Nanobody variants against an alphaproteobacterial DNA-binding protein

Target, a DNA-binding protein from Alphaproteobacteria (possibly a single domain): MIKTSTEILVALGEALRARRVALNLSQEEAARRAGIGVRTLRRIESAGQGTIESLVNVAVAMRCEEKLGDIFPLPPARSMDELMQQQRQAAELKRPQRARRMTPR

Starting nanobody, numbered sequentially along the chain: QVQLVESGGGSVQAGGSLRLSCAASGYLGSYSVAGWFRQAPGKEREGVAALDLKRGIPYYADSVKGRFTVSLDNAKNTVYLQMNSLKPEDTALYYCAAFDLPTLSSLIRGSKIYWGQGTQVTVSA

Computed backbone of the complex, before any changes:
């Protein structure tokens, strides 16, 4: 029942702090690993305020990037066939968009 | 990157049961799906049963619904396929597989299907 973006941001910062403490990292150490300033980390933890890039860097430093990847999930597949179609779509997203097409002349 | 090893295949008479096991070297819960595929000689590989590991939702091919059950033992990091009421047309090489669905995670980790080596199931009339 979290309703506002402000409430979500505060909860995000609290969750980040809790994980950092559980990993026995100081703010200084976590900021260094994330490649951000300690003042930036403190602002994220206290208010959830910062850039998307800083959030991603902190998630990587705390080995949470895989869980971050679970936001924006597709709805559940309705069948085996749809499940396999979803798998194929994931494979296509990873492939480079085709090499340039050059015709002679 | 996960390595998958199937076991439990063999020969059985029609109407019999077998239980396949797929032991994984890496934590299966980091993937979206683990499941079972099969390939009979001269046919394409087809999905048999799969489990959405994040949601706990099972999926089955129509040809095996009500006869096969897919499950996960998290503690053993092992996916099972219980096959009941086996028919000769279930004869195939059975593969375990693990893969991701389209999410940010599939872009980070890659979205290929990881396959086991396969275990033969033969059902005689």
């Amino acid at each position: 029942m979290i309703k506002t973006s402000t409430e979500i941001l505060v909860a995000l910062g609290e969750a980040l702090r809790a994980r950092r403490v559980a990993l026995n990292l100081s703010q200084e150490e976590a900021a260094r690993r994330a490649g951000i300033g300690v003042r930036t980390l403190r602002r994220i933890e206290s208010a959830g305020q910062g850039t998307i890039e800083s959030l991603v860097n902190v998630a990587v430093a705390m080995r949470c990037e895989e869980k971050l990847g679970d936001i924006f999930p597709l709805p559940p597949a309705r069948s085996m066939d749809e499940l396999m179609q979803q798998q194929r779509q994931a494979a296509e997203l990873k492939r480079p968009q085709r090499a340039r097409r050059m015709t002679p002349r | 990157q996960v390595q998958l090893v199937e076991s439990g295949g063999g020969s059985v008479q029609a109407g019999g049961s077998l239980r396949l096991s797929c032991a994984a070297s890496g934590y299966l819960g980091s993937y979206s799906v683990a499941g079972w595929f099969r390939q009979a000689p001269g046919k394409e590989r087809e999905g048999v049963a799969a489990l959405d590991l994040k949601r706990g939702i099972p999926y089955y091919a129509d040809s095996v619904k009500g006869r096969f059950t897919v499950s996960l033992d998290n503690a053993k990091n092992t996916v099972y396929l219980q096959m009941n009421s086996l028919k000769p047309e279930d004869t195939a090489l059975y593969y375990c597989a693990a893969f991701d669905l389209p999410t940010l995670s599939s872009l980070i980790r890659g979205s290929k299907i990881y396959w086991g080596q396969g275990t033969q199931v033969t059902v005689s009339a």

All structures and binding outcomes below came from a structure prediction model, and none was measured.

The first variant, Val33→Ile in CDR1 with Arg55→Asn in CDR2, was predicted to bind worse than the starting nanobody, which remained the working design. Val33 had rested against target Leu83, while Arg55 had lain on target Pro76 and hydrogen-bonded to the backbone of Leu74. The variant could not be docked reliably, so its contacts gave no way to assign blame.

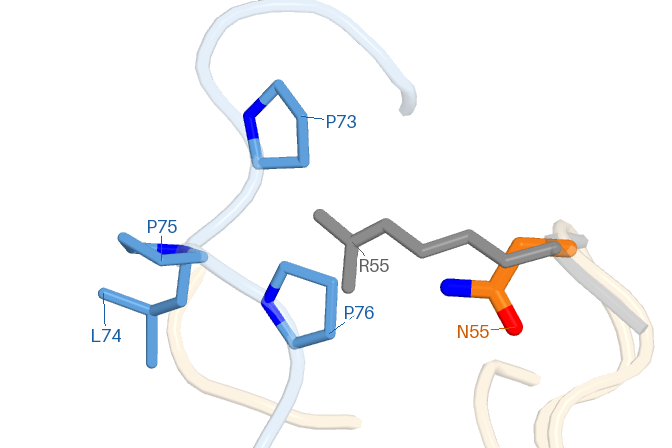
Arg55→Asn beside target Leu74 and Pro76, with the old side chain gray, the new one orange and target residues blue. Dashes in these pictures mark polar contacts in a single prediction; the text follows the consensus of the predictions, so the two can differ.

Tyr59→Asp in CDR2 and Leu104→Gly in CDR3 together scored far below the working design. Tyr59 had hydrogen-bonded to the target's Ala77 backbone and covered Ser79, Met80 and Leu83, and Leu104 had touched target Leu68 and Gly69. No dependable pose emerged, plausibly because both mutations stripped away nonpolar surface.

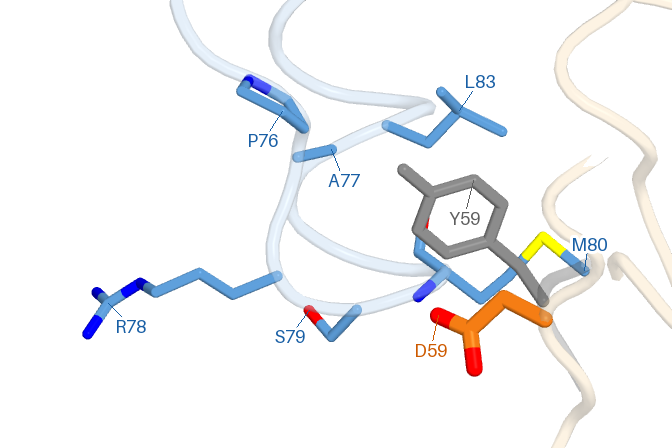
Tyr59→Asp, laid onto the earlier pose, near target Ala77, Met80 and Leu83.

Tyr59→Arg, Ser106→Gly, Ser111→Lys and Ile113→Val were predicted to be tolerated, without displacing the working design. Arg59 kept the hydrogen bond to target Ala77 but left Met80 and Leu83, suggesting that another long side chain could partly stand in for tyrosine. Lys111 reached target Lys94 at the price of sitting near the like-charged Arg95, while binder Ser105 gained a backbone hydrogen bond with target Gly69.

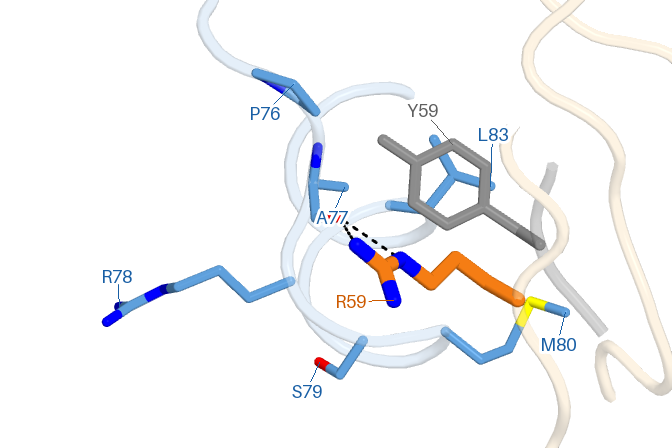
Tyr59→Arg beside target Ala77, Arg78 and Ser79.

Pro102→Leu and Ser105→Lys, both in CDR3, were predicted to improve binding and were carried forward. Leu102 kept contact with target Leu74 and Ala90 and exchanged Gln86 and Gln89 for Leu93, a more hydrophobic setting that suits leucine. Lys105 formed salt bridges with target Glu66 and Asp70 and a backbone hydrogen bond with Gly69. Either mutation could have supplied the gain.

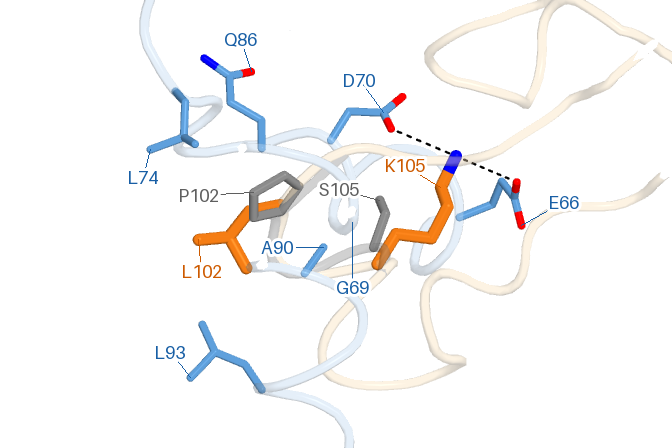
Pro102→Leu and Ser105→Lys with target Glu66, Asp70, Leu74 and Leu93.

With Leu102→Pro, Ser106→Thr, Arg109→Tyr and Ile113→Leu, the variant scored level with the working design, which was retained. Proline recovered its old contacts, while target Glu66 lost its salt bridges to binder positions 105 and 109. Neither those bridges nor leucine at 102 appeared indispensable.

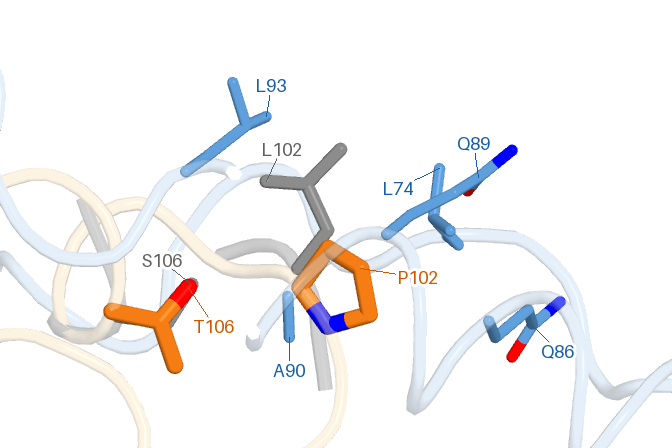
Leu102→Pro and Ser106→Thr with target Leu74, Gln86, Ala90 and Leu93.

Ser30→Ala, Val33→Thr, Ile57→Trp and Ile108→Leu were predicted to impair binding, and the model found no convincing placement. Ser30 and Ile108 had contributed little contact. Likelier causes were the polar threonine facing target Leu83 or the bulky tryptophan where Ile57 had met target Pro76.

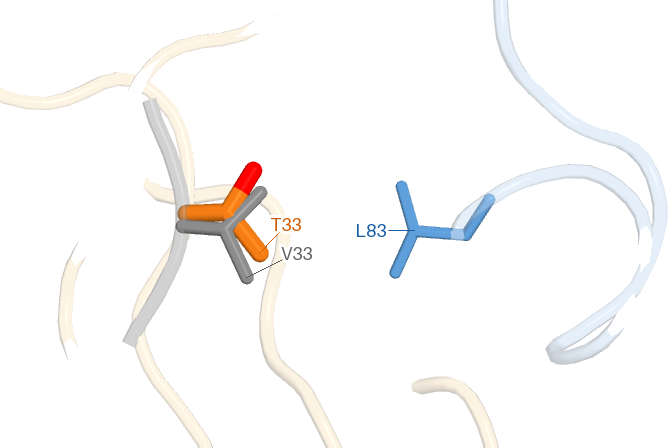
Val33→Thr next to target Leu83.

Ser30→Thr with Arg55→Leu made no appreciable difference to the score and was not kept. Thr30 only grazed target Glu66, as serine had. Leu55 still lay against target Pro76 but could not hydrogen-bond to Leu74, so that bond seemed expendable in this setting.

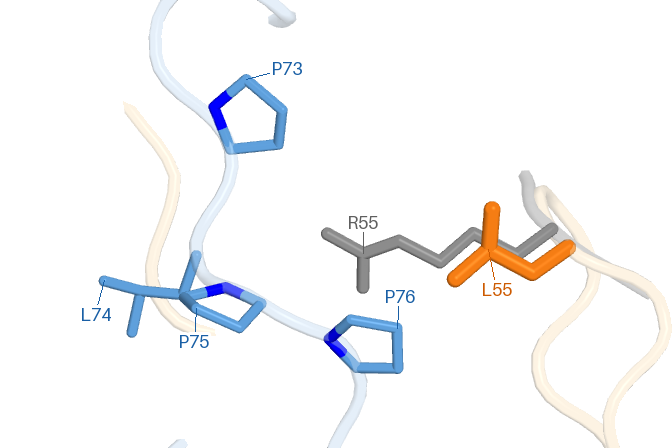
Arg55→Leu beside target Leu74 and Pro76.

Leu104→Ile, Lys105→Ser, Ser106→Gly and Ser111→Ala gave a variant superior by the score, and it became the working design. Ile104 and Ser105 kept their backbone hydrogen bonds with target Gly69, although the lysine's salt bridges and the leucine's contacts with target Leu68 and Ile71 disappeared. Ala111 extended its contact from target Ala90 to Ala91 and Lys94, and binder Leu107 gained a backbone hydrogen bond to Lys94. A closer fit of CDR3 to this stretch may have outweighed the losses.

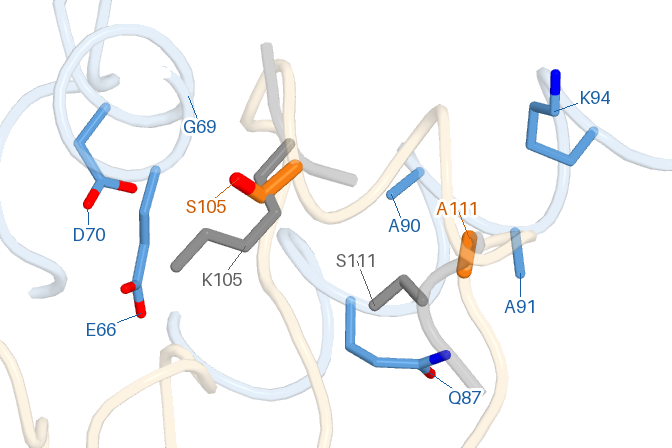
Ser111→Ala and Lys105→Ser with target Gly69, Asp70, Ala90 and Lys94.

Tyr27→Lys, Ala50→Tyr, Asp100→Tyr and Ile113→Thr were predicted to be severely damaging. Tyr50 spread from target Met80 onto Leu83 and Met84, and Thr113 hydrogen-bonded to target Gln87, but binder Leu107 and Ala111 no longer rested against target Lys94. The large tyrosine at 50 may have disturbed the fit, though the contacts did not clearly explain so steep a fall.

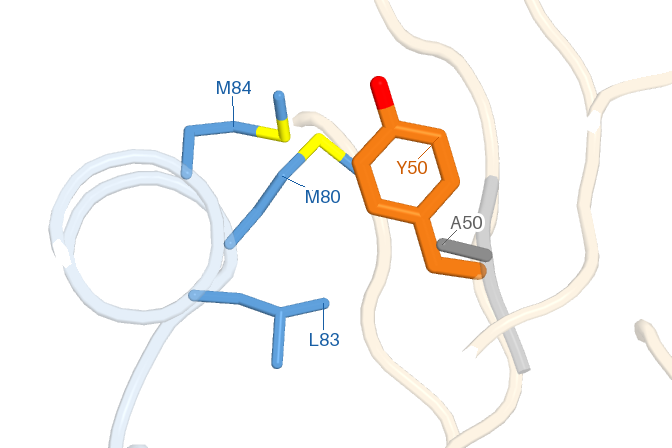
Ala50→Tyr against target Met80, Leu83 and Met84.

The combination of Ser30→Thr, Asp100→Ser, Leu101→Met and Ser105→Ala was predicted to bind much worse. Met101 kept target Leu83 and Gln86 but lost Gln87, while Ala105 preserved the backbone bond with target Gly69. Binder Leu107 let go of target Lys94, so these modest substitutions may have acted through the shape of CDR3.

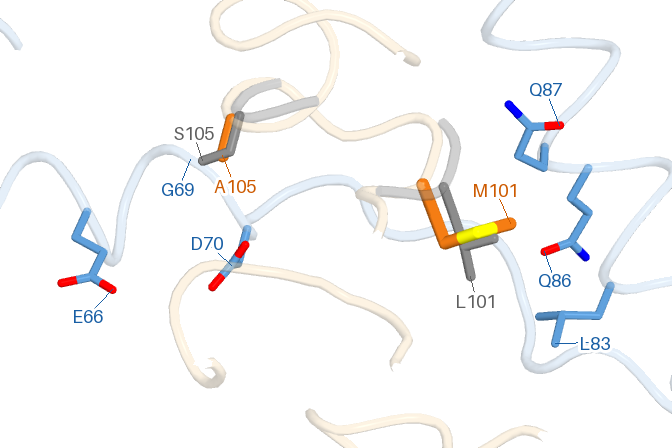
Leu101→Met and Ser105→Ala with target Gly69, Leu83, Gln86 and Gln87.

Gly29→Asp, Thr103→Ala, Ser105→Gly and Gly110→Glu also scored far below the working design. The pose shifted, Gly105 lost its hold on target Gly69, and binder Leu102 came away from target Leu74 and Leu93. Neither new acid found a steady partner. Moving glycines changes which conformations a loop can adopt, which could account for the rearrangement.

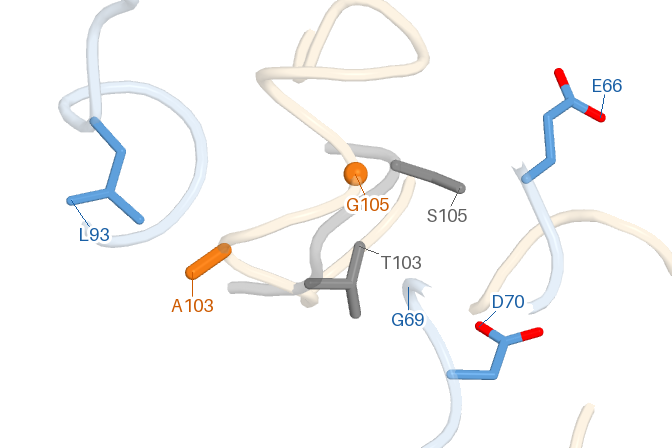
Thr103→Ala and Ser105→Gly with target Gly69, Asp70 and Leu93.

Tyr27→Phe, Arg55→Leu, Phe99→Asp and Leu102→Phe produced a variant greatly inferior by the score, with no trustworthy pose. Leu55 had been tolerated earlier and Tyr27 had been peripheral, so CDR3 was the likelier source. Asp99 put a charge where a ring had contacted target Met84 and Gln87, and Phe102 may have been too large for the space among target Leu74, Ala90 and Leu93.

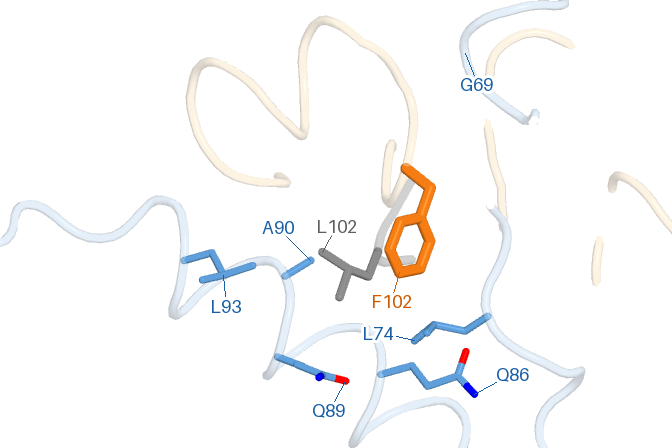
Leu102→Phe, laid onto the earlier pose, among target Leu74, Ala90 and Leu93.

Val33→Ile, Asp100→Glu, Gly106→Thr and Ile113→Asp were predicted to be advantageous, and all entered the working design. Ile33 touched target Leu83 as valine had, which cast suspicion on Asn55 in the first variant. Glu100 and Thr106 made only glancing contacts, and Asp113 sat loosely near target Gln87 and Arg101. An acid may suit this basic end of the target, but the contacts offered no clear explanation, particularly as binder Lys54 lost its salt bridge to target Asp70.

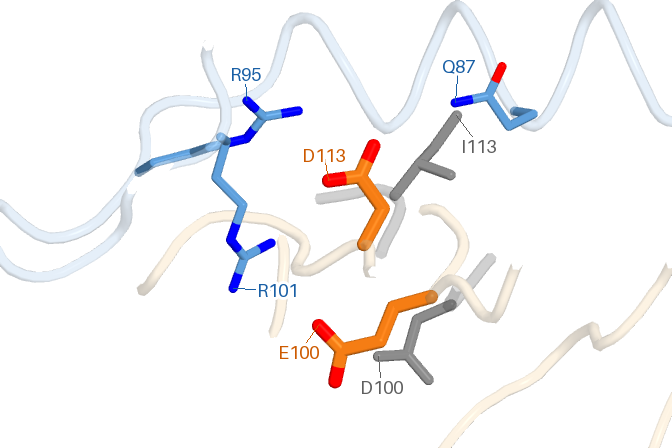
Ile113→Asp and Asp100→Glu with target Gln87, Arg95 and Arg101, the old binder laid onto the new pose.

Leu101→Ile, Gly110→Glu, Lys112→Arg and Asp113→Asn were predicted to impair binding sharply. Ile101 still met target Gln86, but position 110 lost its backbone hydrogen bond with target Lys94, and binder Ser105 lost its bond with target Gly69. Glu110 had now appeared in two heavy losses, hinting that the loop needed glycine's flexibility there.

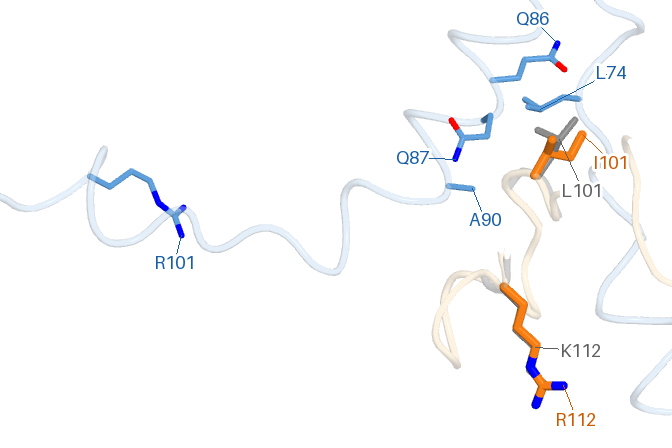
Leu101→Ile and Lys112→Arg with target Gln86, Gln87 and Arg101.

A variant carrying Tyr59→Thr, Phe99→Leu, Leu101→Gly and Leu102→Gly scored far lower and could not be placed with confidence. The original side chains had covered much of the target surface from Leu74 to Leu93. Shrinking them all at once probably removed too much of the interface.

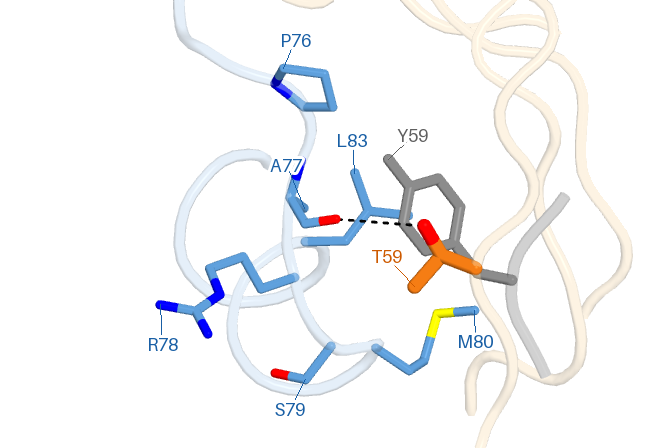
Tyr59→Thr near target Ala77, Met80 and Leu83.

Ser105→Lys with Lys112→Glu was predicted to be tolerated and left the working design in place. Lys105 formed a salt bridge with target Asp70 but lost the backbone bond with Gly69, and Glu112 paired with target Arg95. The new charge pairs brought no net benefit, perhaps because exposed salt bridges compete with water.

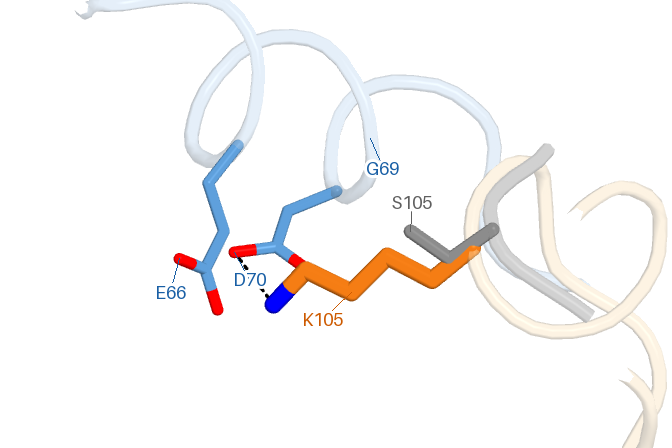
Ser105→Lys with target Glu66, Gly69 and Asp70.

Arg55→Glu, Ile57→Phe, Ile104→Arg and Ser105→Thr were predicted to bind far worse, leaving no reliable pose to inspect. The first pair altered the side chains on target Pro76, and the second altered the segment bonded to target Gly69. An aromatic at 57 had accompanied an earlier loss, and arginine may have fitted poorly at the previously nonpolar 104, but neither was tested alone.

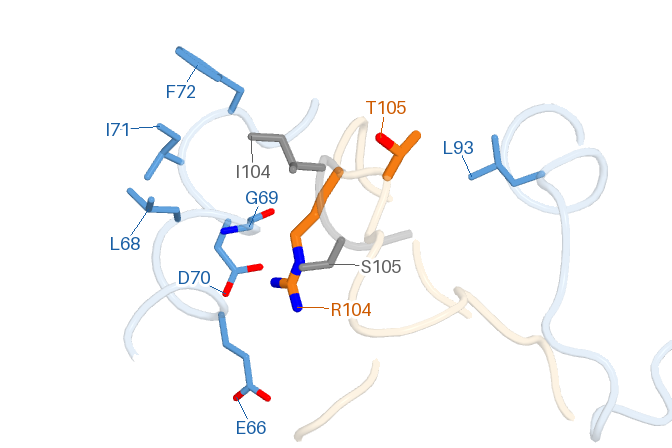
Ile104→Arg and Ser105→Thr, laid onto the earlier pose, near target Leu68, Gly69 and Asp70.

Tyr31→Phe and Ser105→Lys scored about the same as the working design and were not adopted. Position 31 stayed clear of the target. This time Lys105 held both the backbone bond with target Gly69 and the salt bridge with Asp70, again suggesting that the charge added little.

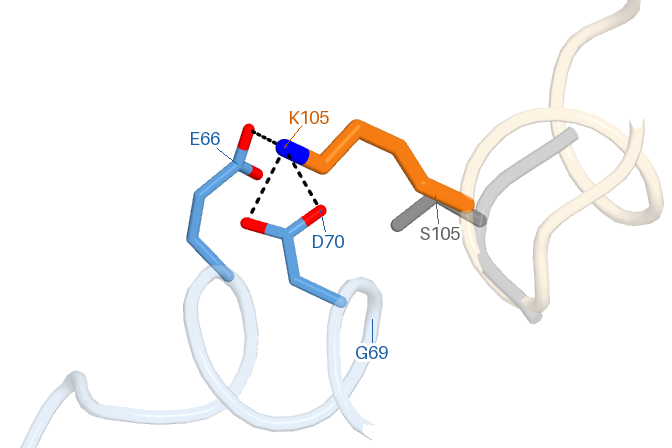
Ser105→Lys beside target Glu66, Gly69 and Asp70.

Glu100→Gln with Tyr114→Asn was predicted to be neutral, so the working design stood. Gln100 brushed target Ala90 as glutamate had, Asn114 lost a faint contact with target Arg101, and binder Asp113 gained a salt bridge with target Lys94. The charge at 100 seemed unnecessary.

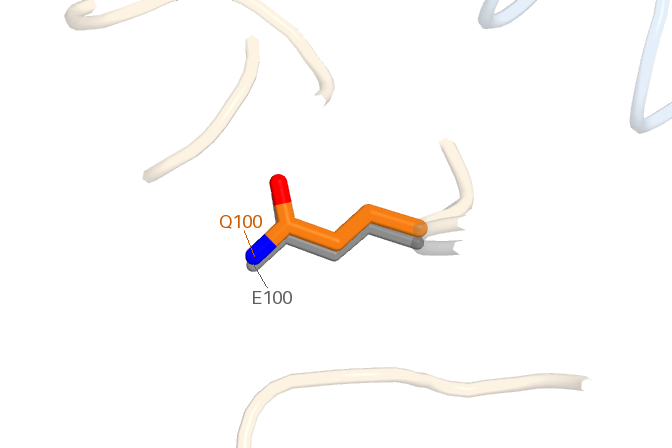
Glu100→Gln, with no target residue close enough to be drawn.

The best design overall was the one formed by adding Val33→Ile, Asp100→Glu, Gly106→Thr and Ile113→Asp. Relative to the start it carried Ile33, Glu100, Leu102, Ile104, Thr106, Ala111 and Asp113. It was predicted to bind far better, with moderate confidence in the modelled interface.

Final sequence: QVQLVESGGGSVQAGGSLRLSCAASGYLGSYSIAGWFRQAPGKEREGVAALDLKRGIPYYADSVKGRFTVSLDNAKNTVYLQMNSLKPEDTALYYCAAFELLTISTLIRGAKDYWGQGTQVTVSA

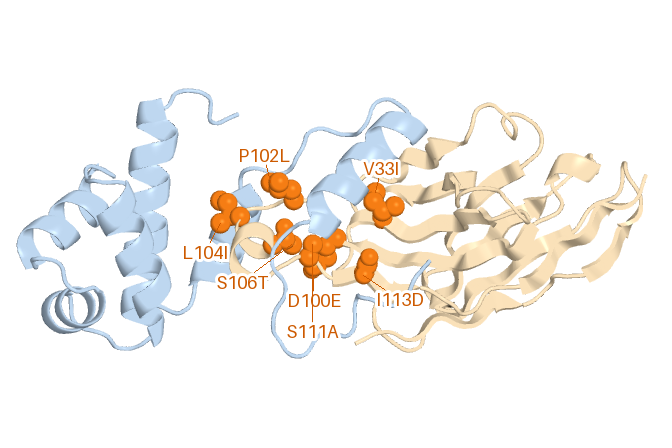
The final complex, with the target pale blue, the binder pale orange and side chains that differ from the start as orange spheres.

The predictions favored a largely nonpolar surface along the target from Leu74 to Leu93. On the binder, that meant valine or isoleucine at 33 against target Leu83, framework Phe37 against target Met84, and Ile57 with arginine or leucine at 55 against target Pro76. Position 59 suited a long side chain able to hydrogen-bond to the target's Ala77 backbone, either tyrosine or arginine. In CDR3, Phe99 and Leu101 covered target Gln87 and Gln86, and leucine or proline at 102 met target Leu74.

The rest of CDR3 held on mainly through its backbone, with Ile104 and Ser105 bonded to target Gly69 and Gly110 to target Lys94, while a small Ala111 fitted against target Ala90. Extra salt bridges gave no consistent predicted gain. Because mutations always came in groups, the warnings remained inferences, but the predictions disfavored short residues at 59, aromatics at 50, 57 or 102, replacing Phe99 or Leu101, glycine or arginine at 104, and glutamate at 110.